# A minibinder against a Dysgonomonas DUF1062 protein

A serine in a loop, flanked by an isoleucine and a methionine, marked the site on the target, a DUF1062 domain-containing protein from Dysgonomonas. The binder was a helical miniprotein of 79 residues. All structures and outcomes here were computed, with each effect judged by comparing predicted interfaces, and nothing was measured.

Target sequence: MKKAKQYTWEICIQNMPLLKRKCSKCNKNSQFYCSDKFRVNAQKKIIDVWLIYRCIECDSTFNLTILSRIKPDSIDKELYQKFLSNDTNTAWNYSSDLELMKRNNVEVCYSSIEYDIIHQTISLEEIINMEEEKIEFYIISKYNIHLKLSSVIRQCLNISMSKLEKMITAKVIELPEGINLKKCTINDRMLIIIDRHRLNSFIG

Starting binder: QSLAELFLANVEGITEEEAQAVIEAQIQQRAAEKGLTGELTEEQREALVQEIQGEFYDALVEGDEDDFHQEYQLFKKSQ

A model of the two together, with the target as the first chain:
Amino acid sequence: MKKAKQYTWEICIQNMPLLKRKCSKCNKNSQFYCSDKFRVNAQKKIIDVWLIYRCIECDSTFNLTILSRIKPDSIDKELYQKFLSNDTNTAWNYSSDLELMKRNNVEVCYSSIEYDIIHQTISLEEIINMEEEKIEFYIISKYNIHLKLSSVIRQCLNISMSKLEKMITAKVIELPEGINLKKCTINDRMLIIIDRHRLNSFIG
Amino acid sequence: QSLAELFLANVEGITEEEAQAVIEAQIQQRAAEKGLTGELTEEQREALVQEIQGEFYDALVEGDEDDFHQEYQLFKKSQ
């Protein structure tokens, strides 16, 4: 009996997210961009680190807390040097850490985030011709960008919403239980399964 | 209100030419899925347009502004 064949769909973002917040200098709600610069304070053997954001309209600063009041021996030395040198990859990693934004009580502008999906280009026709009974797709996402499950499936399988709905109704595509297709957003390690035999009958 | 006008009203910075290109790509994808070959009749084309309109209407009514933008990003990627 042929076992399941597994693939991954990895969610990537293409840009640093903008933040939504009131700009006190502009006295209105505005968007803030990541400057790629850190602020480090190391006085009295206590380290604070912020990532500097700036208003897109007036360039006034907002400091996003990265590390607060930690001891020097709690920091990896290489990481500390990256803060001091304004390492752009390090700034990227923090700016794309949406849990960090939640901890800072900062609203992310989700519409500003451009995403892409690293996935194997596999057509439904190719799936029909496989030997396995089940074709499994694991979603890998480091980001909670509120991306709809239906959008991920449609992009990776290159099908319309209408076709996706028909495939789910015919149980060609198996979703985790209790999922409302139109409302469900993805999470890390979500599993999507195509039943090859039912797909063959569906296309027919 | 046409689907292109809906995009122009709700997607910042989009031109009419860009909206029409995205819509046309989606029409062709759905036609292919339905086995429609050759030039679409006006009735076939209108049915596909109504299908697409329903999906964006659902995003506006049942979702929010972010849901509409996410749906548009997906349509743009289908080019």

Binder helix 2 lay against the target's N158–K163 stretch, which included that serine, S160. Helix 3 passed the target's M161, S162 and K182, and helix 4 ran along S111–Y115 and H146–Q155. Below, residues numbered up to 79 belong to the binder, and those above 100 to the target.

A script made one change per step to the baseline, meaning the best design so far.

## Helix 2 and the S160 loop

Step 1 was R30K, and in a word, the prediction was worse. The binder's R30 had rested against the target's S160, whereas lysine hydrogen-bonded to S162. Q29 gained contact with I159 and S160, and D64 formed a salt bridge with K148, but E55 left M161 and L74 left S151. Those losses may have outweighed the gains.

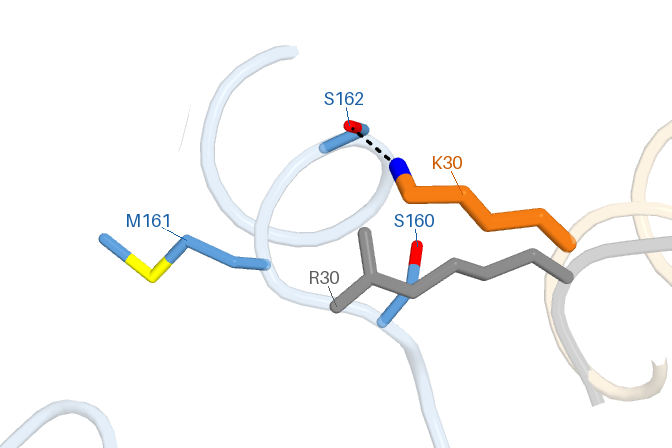
R30K beside target S160, M161 and S162, with the old side chain in gray, the new one in orange and target residues in blue. Each close-up shows one of several predicted models, with close polar atoms joined by dashes; some don't hold up in repeat predictions, and the text doesn't count them.

Step 2, E33H, likely disfavored complex formation, and strongly. E33 had hydrogen-bonded to both the backbone and side chain of S160 while lying against I159 and K163. With histidine, no reliable binding pose emerged. A ring probably could not reproduce the way a carboxylate accepts hydrogen bonds from this loop.

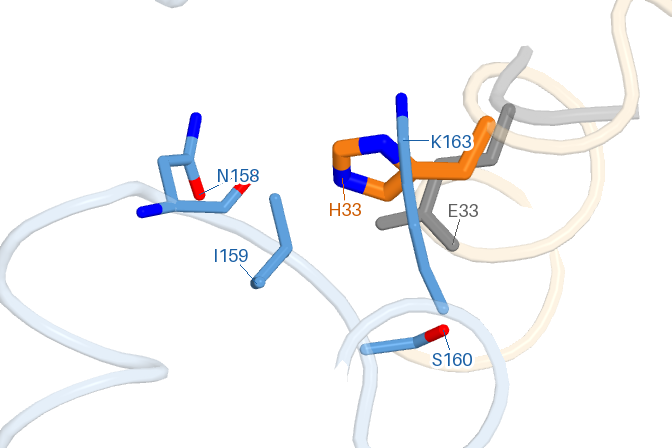
E33H, laid onto the earlier design's pose, with target N158, I159, S160 and K163.

In step 3, predicted binding by the Q29S variant fell far behind the baseline. The glutamine on helix 2 had hydrogen-bonded to the backbone and side chain of N158. The serine variant could not be placed with confidence, perhaps because so short a side chain could not reach the loop.

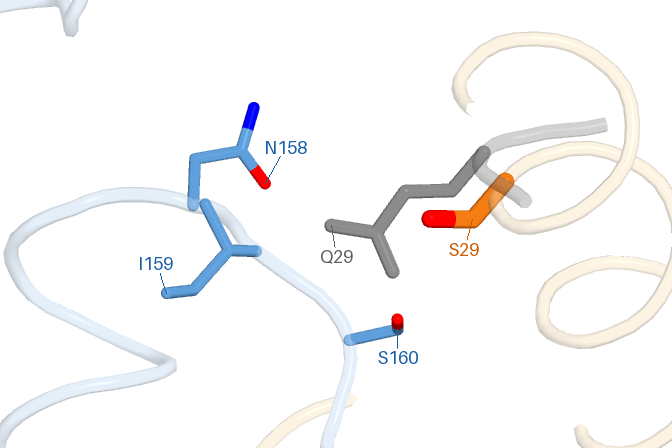
Q29S with target N158, I159 and S160.

For step 4, Q29E, the computed verdict was worse. Here too the pose was uncertain. Glutamate has glutamine's length, but it is charged and lacks the amide's hydrogen-bond donor, so length alone seemed insufficient beside N158.

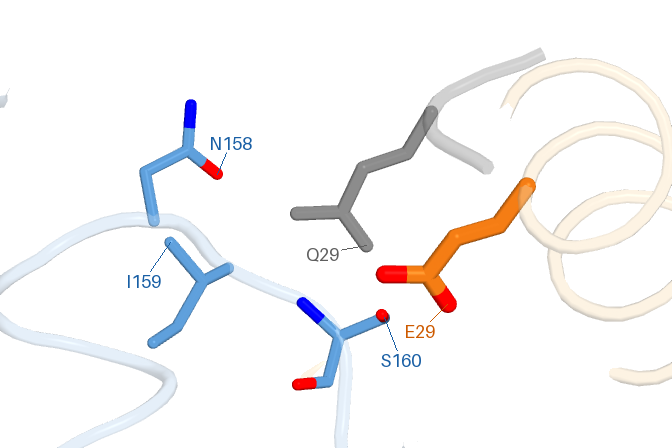
Q29E with target N158, I159 and S160.

## Helix 3

Step 5, V61E, likely favored complex formation, and it became the baseline. Neither valine nor glutamate touched the target consistently, so the effect appeared indirect. The neighboring E62 gained a salt bridge with K183, and Q29 settled against I159 and S160, while L74 lost contact with S151 and R154. Extra negative charge may have suited this lysine-rich part of the target.

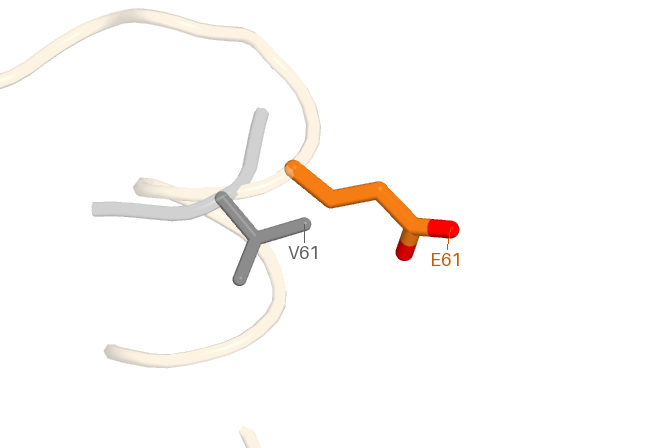
V61E, with no target residue close enough to be drawn.

## Helix 2 along N158–K163

In step 6, modelled binding by the Q29N variant trailed the new baseline by a wide margin. Q29 had been hydrogen-bonding to N158 and leaning on I159 and S160. Asparagine kept the amide but was one carbon shorter, and it gave no dependable pose. As with serine, lost reach was a plausible cause.

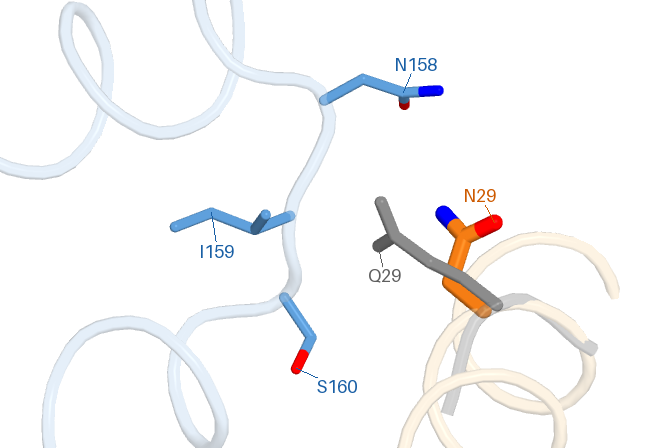
Q29N, laid onto the earlier design's pose, with target N158, I159 and S160.

Step 7, E33I, was in short far worse in the prediction. Isoleucine could not replace the glutamate's hydrogen bonds to S160 or offer a negative charge near K163, and the complex had no trustworthy pose. Together with histidine, this suggested that the loop depended on the carboxylate.

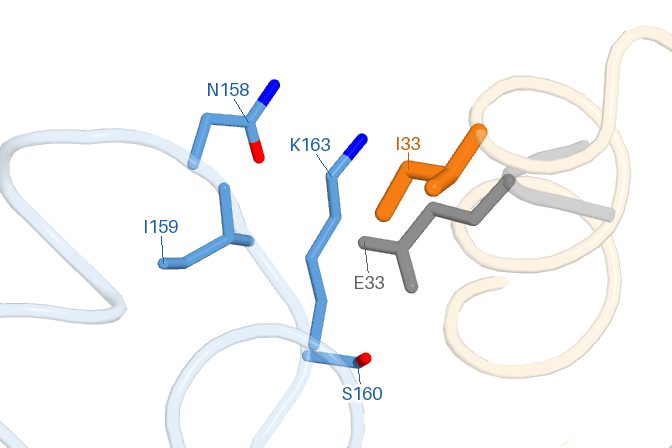
E33I with target N158, I159, S160 and K163.

Step 8, R30N, likely left complex formation about unchanged. Asparagine only grazed S160 and S162, giving up the arginine's closer contact with S160. On helix 4, Q73 gained a hydrogen bond to the Y115 backbone and L74 returned to R154. Arginine seemed dispensable, though the baseline kept it.

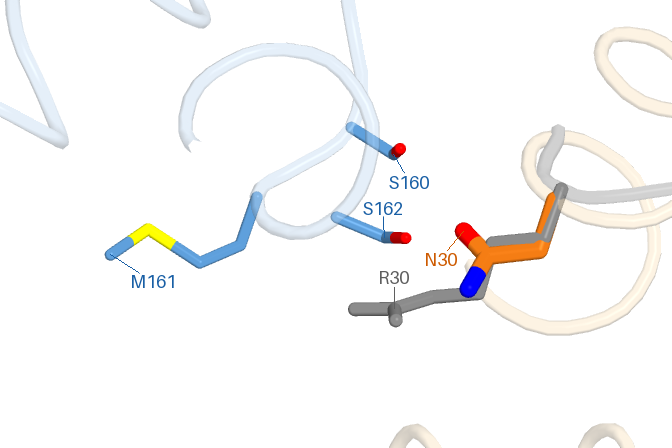
R30N with target S160, M161 and S162.

## Around K148

In step 9, predicted binding by the D67E variant resembled that of the baseline. Aspartate and glutamate at this helix 4 position both formed a salt bridge with K148. The flexible lysine presumably accommodated either length, and the change was not kept.

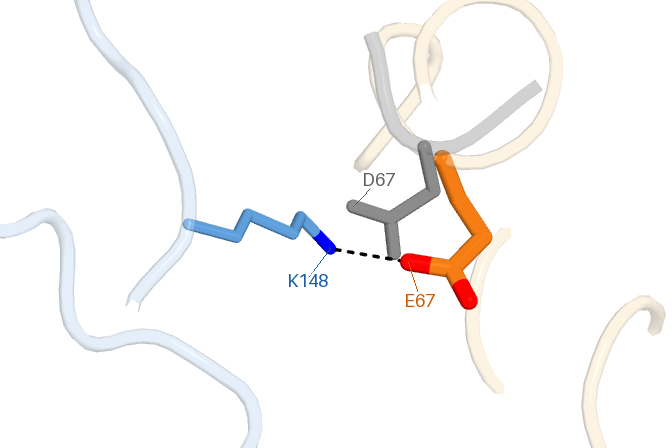
D67E with target K148.

Step 10, D64S, came out neutral in the calculation and was also left behind. The aspartate, in the loop before helix 4, had paired with K148, while serine made no lasting contact. The A59 backbone gained a hydrogen bond to K148, D66 gained one to the S111 backbone, and L74 met R154, although Q29 slipped off S160. The new contacts may have offset the lost salt bridge.

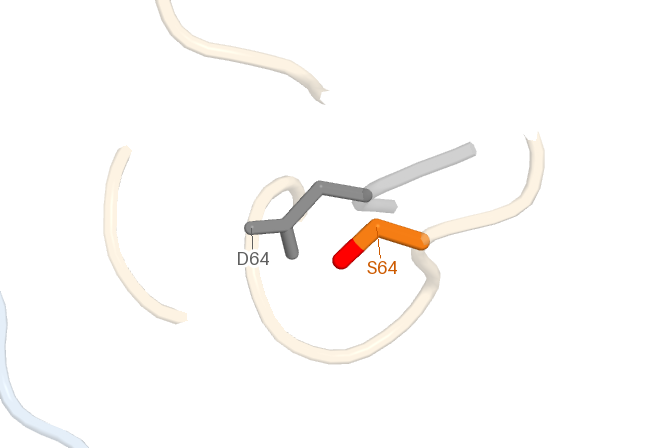
D64S, with the old binder laid onto the new pose and no target residue close enough to be drawn.

## From N158 to S162

Step 11, Q29H, likely disfavored complex formation. Histidine hydrogen-bonded to the N158 backbone and lay against N158 and I159, but lacked the glutamine's contact with S160. A hydrogen bond was therefore no guarantee, and the rigid ring may have fitted the loop less well than a flexible chain.

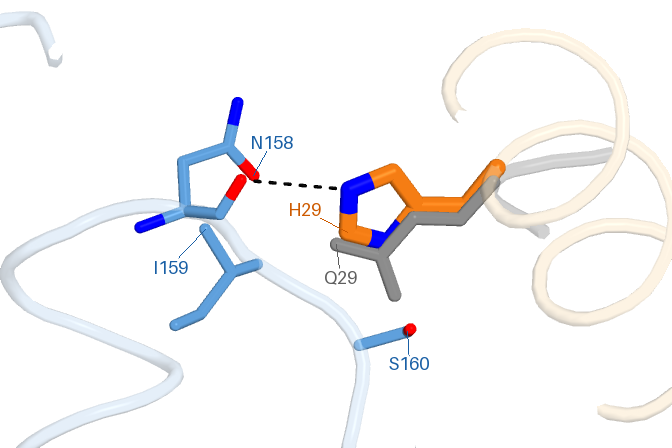
Q29H with target N158, I159 and S160.

In step 12, computed binding by the E51Q variant lagged far behind the baseline. The glutamate on helix 3 had hydrogen-bonded to S162, which glutamine merely brushed. E55 lost M161, and R30 came near the like-charged R154, although K34 moved away from K166. The negative charge at position 51 may have helped seat this part of the binder against a positively charged surface.

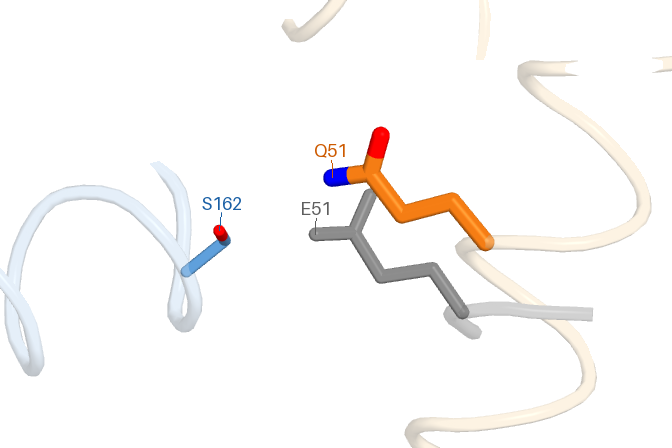
E51Q with target S162.

## Across the K148, S162 and K182 face

For step 13, D67Y, the prediction in a word was better, and the change joined V61E in the baseline. Tyrosine gave up the aspartate's salt bridge and only skimmed K148, and the E62–K183 salt bridge disappeared too. The contacts did not explain the gain.

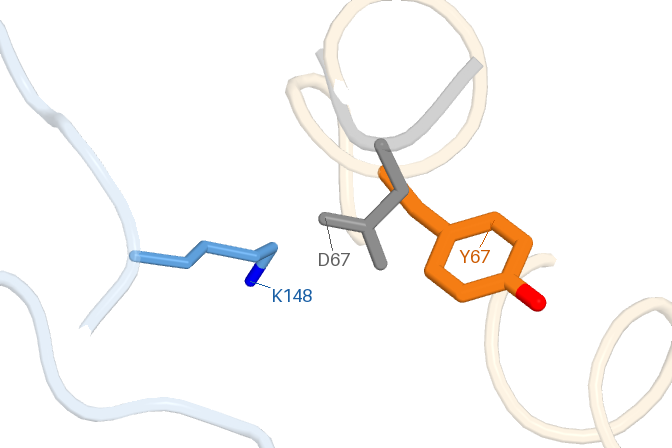
D67Y with target K148.

Step 14, R30L, likely worked against complex formation. By now the arginine made only glancing contact with S160, M161 and S162, and leucine likewise grazed S160 and S162. E51, whose hydrogen bond to S162 had lapsed in this baseline, regained it, but E55 came off M161. That same loss had accompanied R30K and E51Q but not R30N, hinting that the contact mattered.

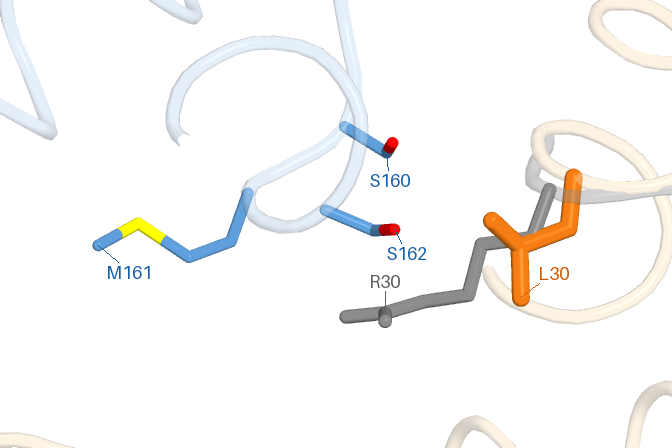
R30L with target S160, M161 and S162.

In step 15, predicted binding by the D58K variant fell short of the baseline. The aspartate on helix 3 had formed a salt bridge with K182, and lysine put a positive charge beside it instead. E55 was no longer close to the like-charged E165, but that relief apparently did not make up for turning attraction into repulsion.

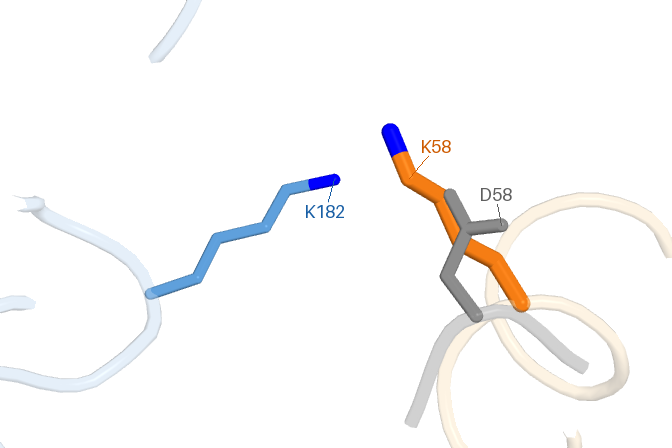
D58K with target K182.

## The edges at Y115 and I159

Step 16, K77A, was essentially neutral in the prediction. Near the end of helix 4, lysine had hydrogen-bonded to the Y115 backbone, rested on Y115 and Q155, and paired with D116. Alanine kept only the Q155 contact. Polar interactions at an edge compete with water, which may explain the small effect. The baseline retained lysine.

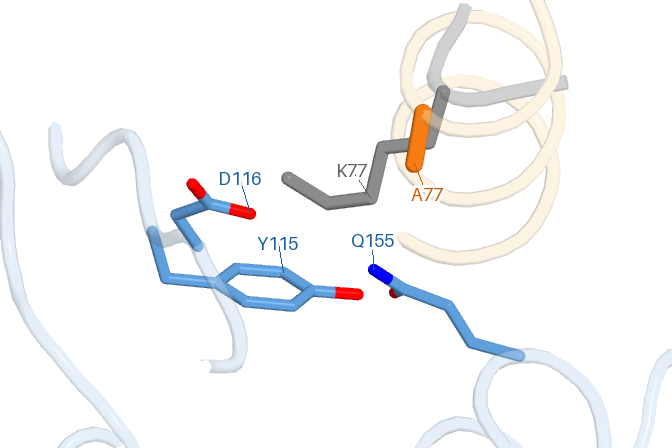
K77A with target Y115, D116 and Q155.

Step 17, Q29L, likely made little difference to complex formation and was not adopted. In this baseline Q29 lay against I159 and S160 without a hydrogen bond to N158, and leucine made the same contacts. E55 also moved away from E165. Fit against the loop seemed to matter more than the amide, though leucine was tried only in this background.

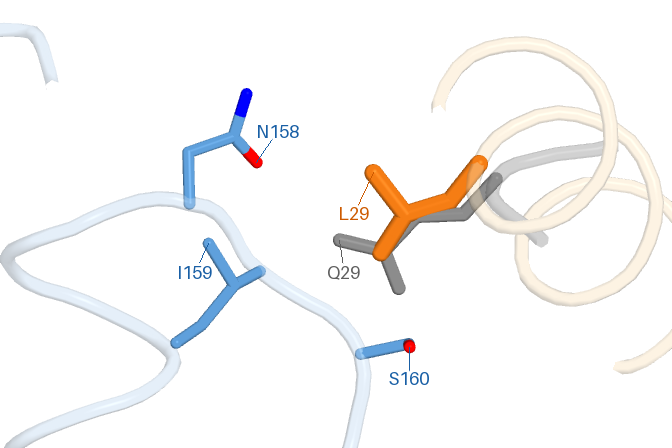
Q29L with target N158, I159 and S160.

## The whole interface

The best design carried V61E and D67Y. Its interface was modelled with confidence, and its predicted binding was far better than that of the starting binder.

Final binder: QSLAELFLANVEGITEEEAQAVIEAQIQQRAAEKGLTGELTEEQREALVQEIQGEFYDALEEGDEDYFHQEYQLFKKSQ

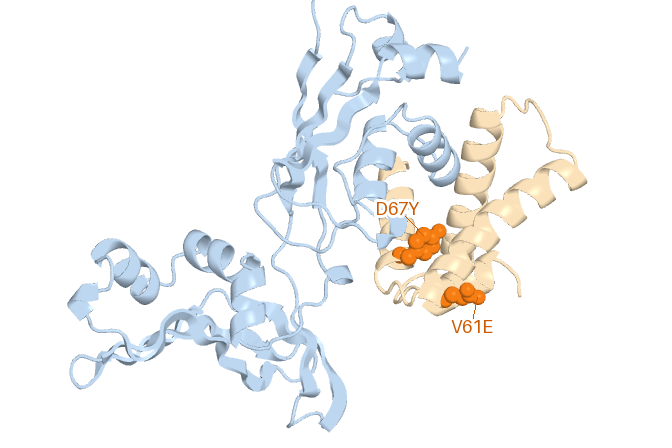
The final complex, with the target in pale blue, the binder in pale orange and the V61E and D67Y side chains as orange spheres.

The predictions favored acidic binder residues along the S160 loop and nearby lysines: E33 hydrogen-bonding to S160, D58 pairing with K182, and E51 near S162, even though its hydrogen bond came and went. Position 29 did best with an uncharged, flexible side chain large enough to lie against I159 and S160, either glutamine or leucine. Position 30 accepted arginine or asparagine, and keeping E55 against M161 appeared helpful. Glutamate at 61 and tyrosine at 67 were favored despite little or no direct contact.

Helix 4 supplied much of the remaining modelled interface, with Q70 at H146–K148 and S151, E71 paired with R154, Q73 at I113 and Y115, and L74 against R154 and Q155. These positions were never varied, so their needs remained untested. The salt bridges made by D64, D67 and K77 each appeared dispensable.

The predictions argued against histidine or isoleucine at 33, short, acidic or ring-shaped side chains at 29, lysine or leucine at 30, neutralizing E51, and placing a positive charge opposite the target's K182.